# A nanobody against a thioredoxin-like protein from the DPANN group

The starting nanobody lay across a helix and the neighboring loops of its target, a thioredoxin-like fold domain-containing protein from the DPANN group. All structures and binding effects described here were computed, not measured.

Target sequence: MKVKIFTKDECPNCPQAKDIGEKLETEGHNIEYYNISTIDGLTESSFYRIMSTPSILITEDDNKERNAWRSTLPSITEIRKVLAK

Starting nanobody, numbered sequentially along the chain: QVQLQESGGGLVQPGGSLRLSCAASGSIERFLVMGWYRQDPGKGRELVALIVLGIHTRYAGSVKGRFTISRDNAKNTVYLEMSSLKPEDTAVYYCNAWRPGSSSDLQEFWGQGTQVTVSS

Predicted complex (target, then binder):
Amino acid sequence: MKVKIFTKDECPNCPQAKDIGEKLETEGHNIEYYNISTIDGLTESSFYRIMSTPSILITEDDNKERNAWRSTLPSITEIRKVLAK
Amino acid sequence: QVQLQESGGGLVQPGGSLRLSCAASGSIERFLVMGWYRQDPGKGRELVALIVLGIHTRYAGSVKGRFTISRDNAKNTVYLEMSSLKPEDTAVYYCNAWRPGSSSDLQEFWGQGTQVTVSS
Repeated sequence: MKVKIFTKDECPNCPQAKDIGEKLETEGHNIEYYNISTIDGLTESSFYRIMSTPSILITEDDNKERNAWRSTLPSITEIRKVLAK
Repeated sequence: QVQLQESGGGLVQPGGSLRLSCAASGSIERFLVMGWYRQDPGKGRELVALIVLGIHTRYAGSVKGRFTISRDNAKNTVYLEMSSLKPEDTAVYYCNAWRPGSSSDLQEFWGQGTQVTVSS
């Protein structure tokens, strides 16, 4: 599974999402960061219909969506439950 | 208020070609992303193609090499050129667009859809 973290420039709540990503990386999880102020980040967010930041998405390794938090950041515990299956 | 109107759908034989058009009521240069989605009867909607900032394109794997998305700013229109059409391409095709809203979030718009039917 992959954890995709969507941020933008000048985003007050994005530091919290990045902190979640850093903790999950130290646990050995696959974390991808996308800045929607860039072409590549905007393309990825559009593909998954991410319309606001921060957002967190969990996909299978084949990029099929499994879970998404598009409005409010989840707790790291909520994310860990999905990653544990 | 922005309106998106699809056209160009119809009945076509396998191996045939079709061009879909999506006309916008305002300048399409204000949209960061435009794209095409399709929906099979009784199934969910799936992405077909995206054009980002008018230059970066991305396609679903099932249509790559057969479909081309493009933008014509003078006509306020996005196109989907479809070739080598297959029966599995049969669907309602929807135009989609995203732009900055008055807030920090993106604003999304949908067209009403155009039917494409591929059968012998």

CDR1 and CDR2 covered the target helix at I39, L42, T43, S46 and F47, and binder R58 formed a salt bridge with target E44. In CDR3, W98 spanned the target's S46, R49, I50 and M51, while E108 paired with target R49. Each trial was compared with the baseline, the best design up to that point, and only improvements were carried forward.

## Trial 1: S104T

Binder S104, in CDR3, had a backbone hydrogen bond to target K8. Its replacement with threonine left computed binding essentially unchanged. T104 only grazed K8, suggesting that the bond contributed little.

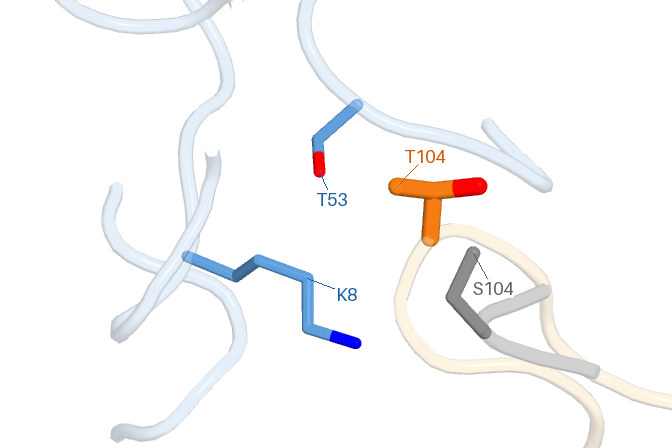
S104T near target K8 and T53, with the old side chain gray, the new one orange and target residues blue. Only one of the repeated predictions is pictured each time, with dashes for its possible hydrogen bonds; a bond that most other predictions lack is treated as absent in the text.

## Trial 2: S104H/D105T

This trial changed S104 again, together with D105, which rested against target S52. Predicted stability stayed about level. H104 brushed the target loops around P12 and S52, and T105 skimmed target M51, apparently finding no firm hold.

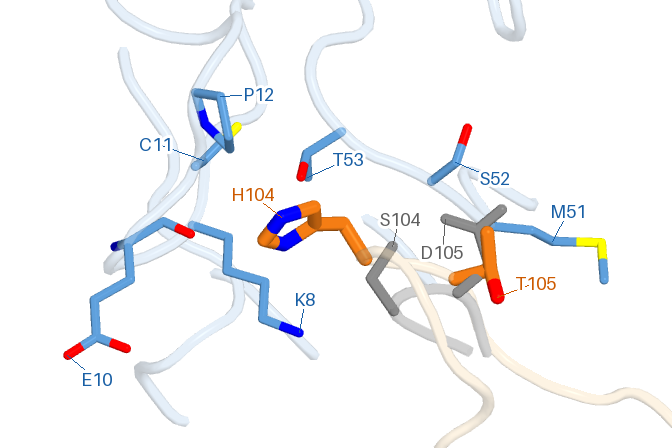
S104H/D105T near target K8, P12, M51 and S52.

## Trial 3: L50G/I55E

In CDR2, L50 lay against target S46, and I55 lightly touched target I39. Computed binding hardly moved. Neither new residue kept a steady contact, but new packing elsewhere, including binder Y37 against target R49, may have compensated.

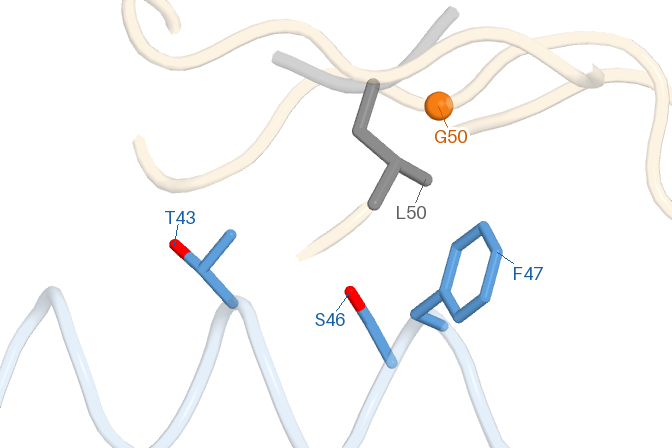
L50G beside target T43, S46 and F47.

## Trial 4: L32D/L53F

Binder L32, in CDR1, contacted target L42, and L53, in CDR2, contacted target I39. The replacements were predicted to stabilize the complex and entered the baseline. D32 made little contact, whereas F53 covered both I39 and L42; binder N96 also gained a hydrogen bond to target R49. A broad aromatic ring plausibly suited this aliphatic patch, although neither replacement was tested alone.

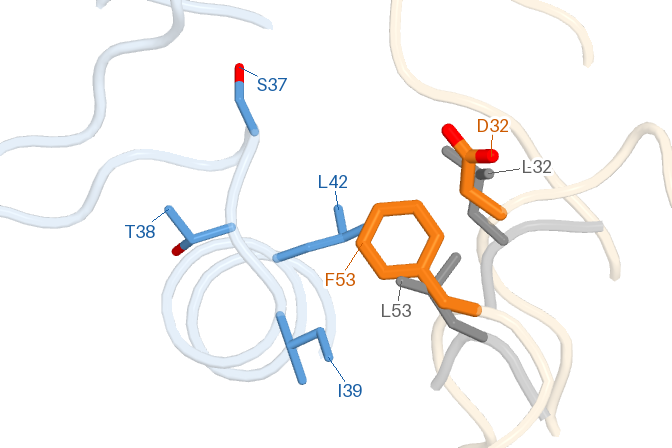
L32D/L53F near target S37, T38, I39 and L42.

## Trial 5: L50E/F53L

Binder L50 sat against target S46, and F53 against target I39 and L42. With both replaced, computed binding went down sharply. L53 kept the same partners and E50 hydrogen-bonded to S46, but binder L47 left target F47 and the R58 salt bridge disappeared. The new carboxylate may have disturbed this end of the helix.

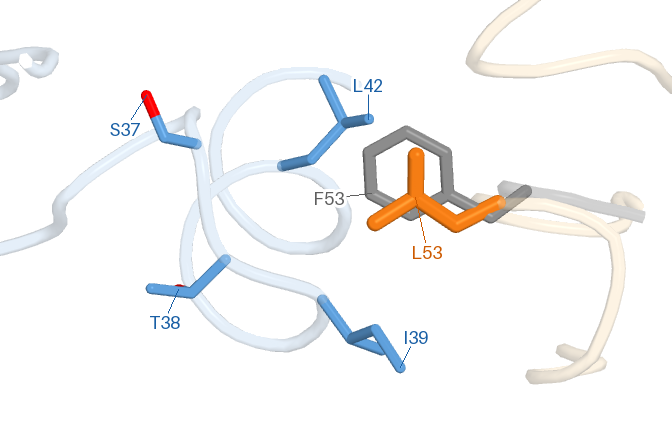
F53L near target I39 and L42.

## Trial 6: L50A/S102A

Alanine replaced both L50, the neighbor of target S46, and CDR3 residue S102, which just reached target K8. The pair was predicted to destabilize the complex severely. No reliable binding arrangement emerged, so contacts could not explain the result. Lost bulk at position 50 seemed an insufficient reason, since glycine had been tolerated in the starting design.

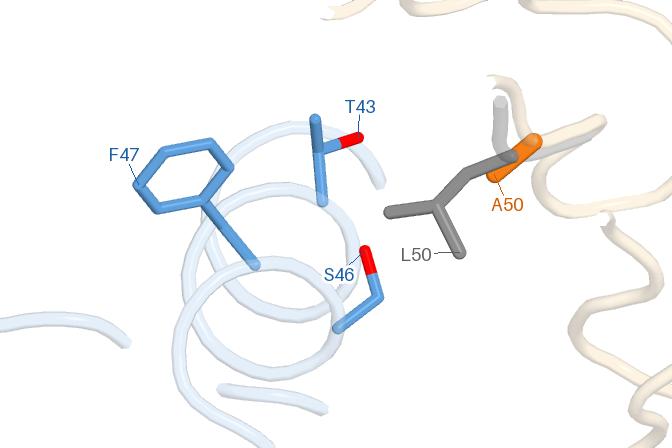
L50A beside target T43, S46 and F47.

## Trial 7: D32Y/S102Y

Tyrosines replaced two marginal residues, D32 near target L42 and S102 near target K8. Computed binding fell. Y32 found no lasting partner, Y102 only brushed target M51 and S52, and binder N96 lost its bond to target R49. The rings apparently added bulk without finding a surface to cover.

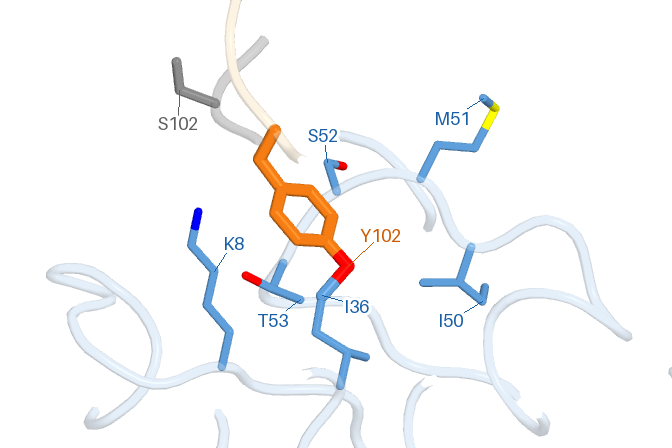
S102Y near target K8, M51 and S52.

## Trial 8: P100L/L106R

In CDR3, P100 contacted target I36 and L42, and L106 lay on target M51. The predicted complex became less stable. L100 retained only I36, while R106 stayed against M51 and hydrogen-bonded to its backbone. Losing proline's rigidity or placing a charge beside nonpolar residues could have outweighed that bond.

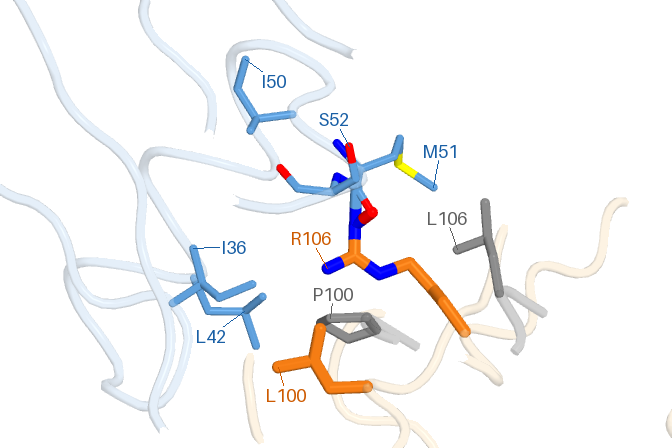
P100L/L106R near target I36, L42 and M51.

## Trial 9: W98T/S102Y

Binder W98 now bridged target L42, S46 and M51, while S102 remained at the fringe near target K8. Computed binding went down with their replacement. T98 scarcely reached M51 and Y102 had no steady contact. Threonine was probably too small to stand in for the indole ring, though the tyrosine may have shared the cost.

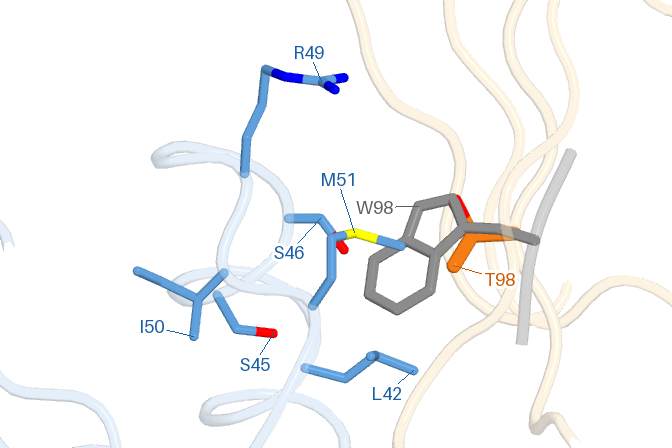
W98T near target L42, S46, R49 and M51.

## Trial 10: L106F

Binder L106, resting on target M51, was replaced by phenylalanine. Computed binding went up, and F106 joined the baseline. It contacted target L42 as well as M51, and its backbone hydrogen-bonded to that of M51. Binder W98 exchanged its contact with L42 for one with target R49. The larger ring likely filled the nonpolar space between helix and loop more completely.

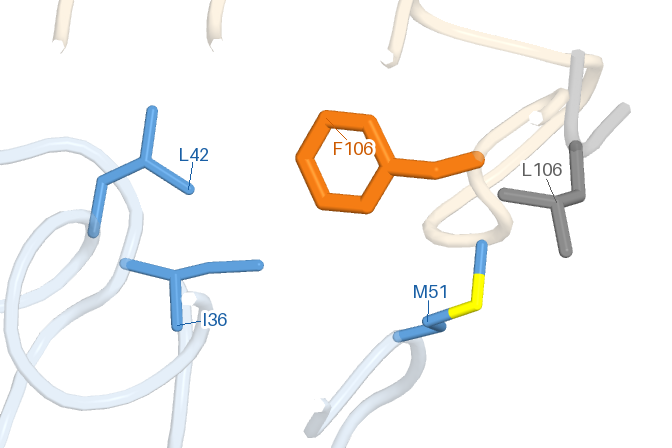
L106F among target I36, L42 and M51.

## Trial 11: W98Q/D105P

Binder W98 covered target S46, R49, I50 and M51, and D105 made glancing contact with target M51 and S52. This pair was predicted to destabilize the complex. Q98 held only M51, and P105 stayed peripheral. As with threonine, a smaller polar side chain seemed unable to supply tryptophan's broad surface, although the proline could also have strained the loop.

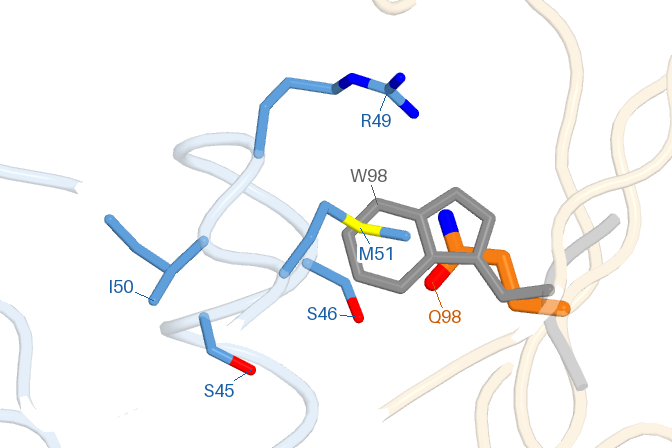
W98Q near target S46, R49, I50 and M51.

## Trial 12: H56R/S104T

CDR2 residue H56 lay against target I39 and T43, and S104 against target K8. Computed binding rose, and both replacements were carried forward. R56 kept the histidine's contacts and added a salt bridge to target D40. T104 met target C11 and formed a backbone hydrogen bond with target T53, while binder S103 bonded to K8. S104T had been neutral in the starting design, but its contacts differed here, so either replacement could have contributed.

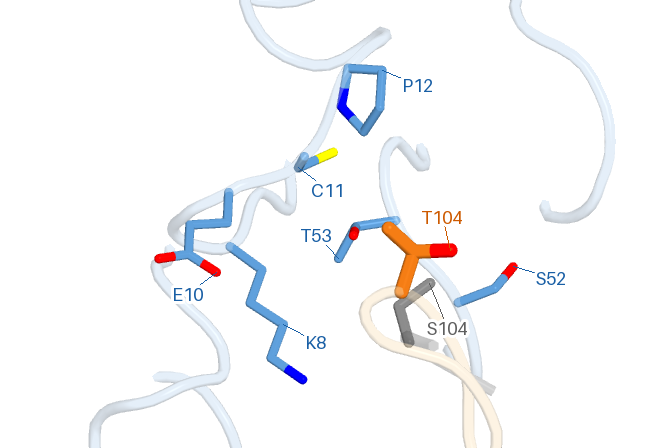
S104T near target K8, C11 and T53.

## Trial 13: L50I/R58N

Binder L50 contacted target S46 and F47; R58 lay along target T43 and F47 and paired with E44. A large drop in computed binding followed their replacement. I50 just grazed S46, and N58 just grazed T43. Asparagine lacked the reach and charge for the salt bridge, and isoleucine's different branching may have loosened the packing further.

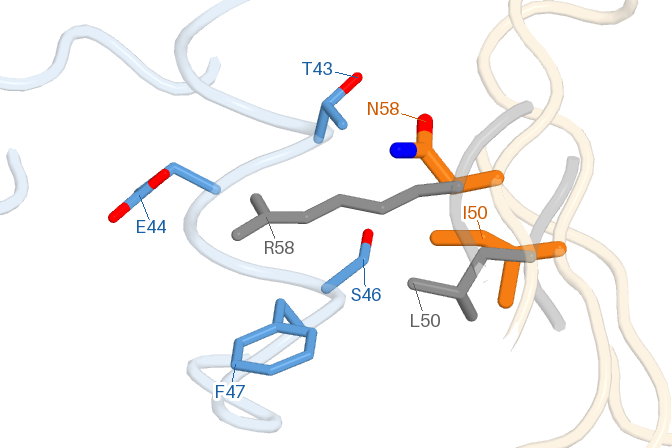
L50I/R58N beside target T43, E44, S46 and F47.

## Trial 14: V52P/F53L

In CDR2, V52 contacted target L42 and T43, and F53 covered target I39 and L42. The replacements were predicted to be strongly destabilizing. The binder shifted, leaving P52 against T43 alone and L53 hardly in contact with I39. Proline may have distorted the loop while the smaller leucine covered less of the nonpolar patch.

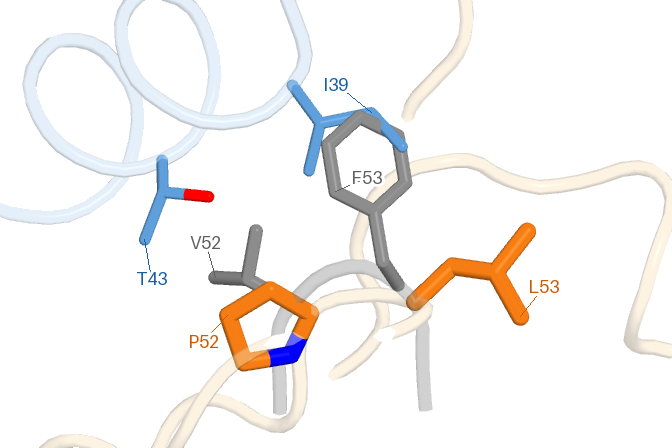
V52P/F53L near target I39 and T43, with the old binder laid onto the new pose.

## Trial 15: R58A/Q107L

Binder R58 engaged target T43, E44 and F47, whereas Q107, in CDR3, only skimmed target M51. Computed binding declined. A58 retained a faint contact with T43, and L107 was as marginal as the glutamine had been. Removal of the arginine was the likelier cause.

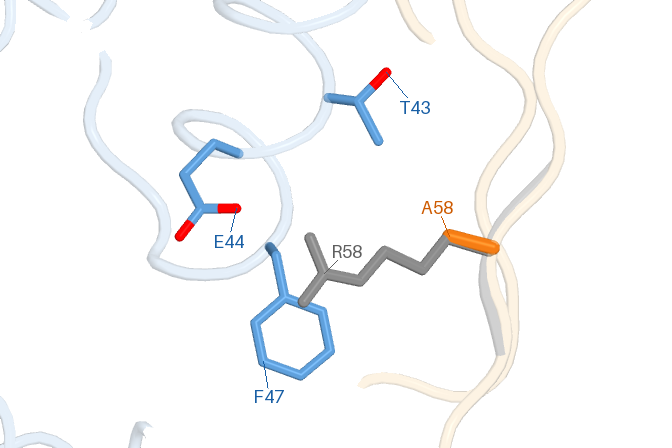
R58A beside target T43, E44 and F47.

## Trial 16: R58G

Glycine alone replaced R58, the partner of target T43, E44 and F47. Predicted stability fell steeply. G58 scarcely met F47, and binder W98 lost target R49 and I50. This single replacement showed that the position mattered to the prediction, probably through both the arginine's charge and its long aliphatic stem.

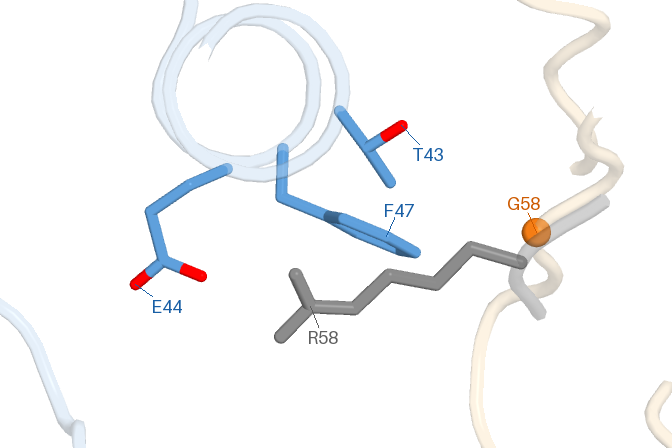
R58G beside target T43, E44 and F47.

## Trial 17: R56L/S103G

Binder R56 contacted target I39 and T43 and paired with D40, while S103 had a backbone hydrogen bond to target K8. Computed binding went far down. L56 preserved the packing but not the salt bridge. G103 bonded to target S52 and T53, and binder T104 lost its own bond to T53. Both the missing charge and the rearranged CDR3 were plausible causes.

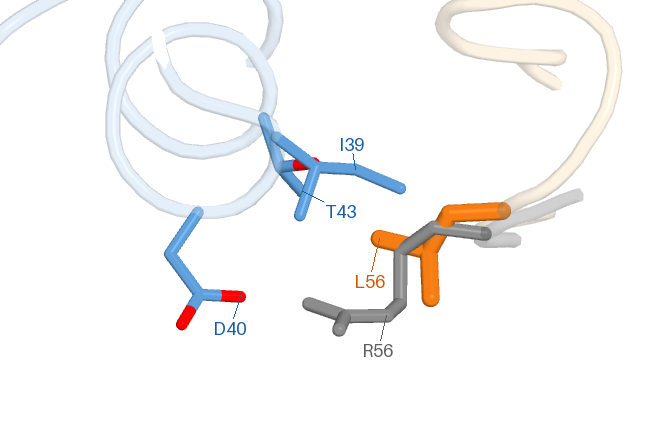
R56L near target I39, D40 and T43.

## Trial 18: L50E

Binder L50, against target S46 and F47, was replaced by glutamate with no accompanying change. The complex was predicted to be much less stable. E50 again hydrogen-bonded to S46, but binder L47 lost target F47 and binder R58 lost its packing against target T43. The bond probably could not repay the cost of burying a charge beside an aromatic ring.

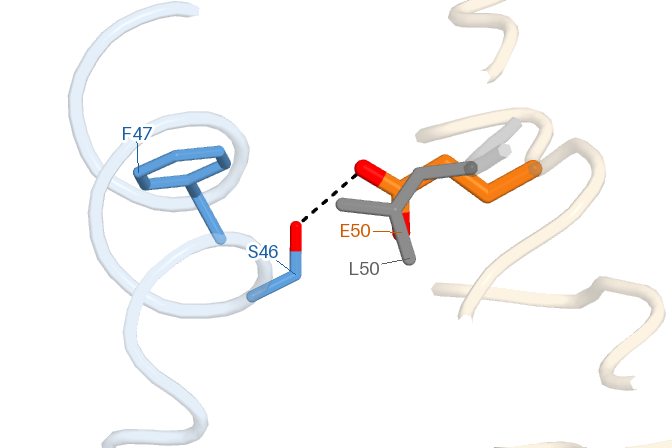
L50E beside target S46 and F47.

## Trial 19: S103M/T104K

Binder S103 bonded to target K8, and T104 contacted target C11 and the backbone of T53. Computed binding decreased. M103 made backbone hydrogen bonds to target S52, T53 and S71, while K104 only brushed S52 and S71. The longer side chains seemed to draw the CDR3 tip away from K8 and C11.

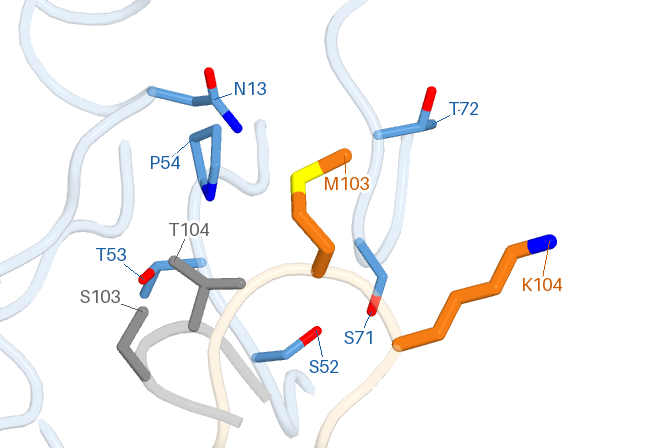
S103M/T104K near target S52, T53 and S71, with the old binder laid onto the new pose.

## What the target wants from a binder

The best design came from trial 12 and carried L32D/L53F/H56R/S104T/L106F. Its computed binding was far above that of the start, and its interface was predicted with confidence.

Final nanobody: QVQLQESGGGLVQPGGSLRLSCAASGSIERFDVMGWYRQDPGKGRELVALIVFGIRTRYAGSVKGRFTISRDNAKNTVYLEMSSLKPEDTAVYYCNAWRPGSSTDFQEFWGQGTQVTVSS

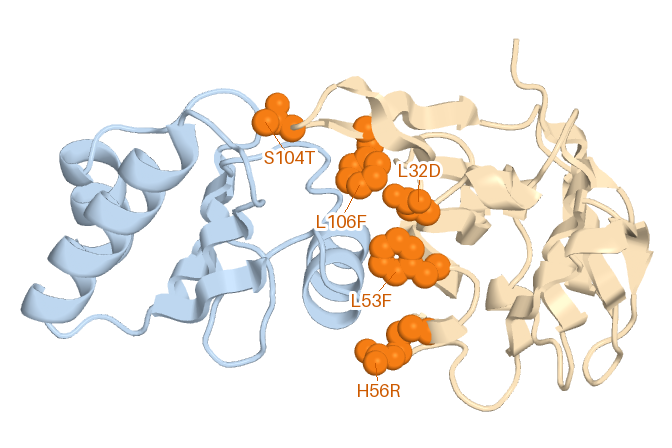
The final complex, with the target pale blue, the binder pale orange and side chains that differ from the start as orange spheres.

The predictions favored broad aromatic side chains over the target's nonpolar surface: binder F53 on I39 and L42, W98 across the stretch from S46 to M51, and F106 among I36, L42 and M51. Binder V33, L47, L50 and V52 completed the cover of the helix. Long charged residues suited the target's charged groups, with binder R56 meeting D40, R58 meeting E44 and E108 meeting R49. At the CDR3 tip, the small S103 and T104 allowed backbone hydrogen bonds to target K8 and T53.

The predictions argued most directly against glutamate at binder position 50 and removal of the R58 side chain. Paired replacements also cautioned against shrinking F53 or W98, losing the charge of R56, placing proline at 52, or adding bulk at 32 and 102 to 104. Overall they favored close nonpolar packing flanked by complementary charges, and a new hydrogen bond did not make up for disturbing that arrangement.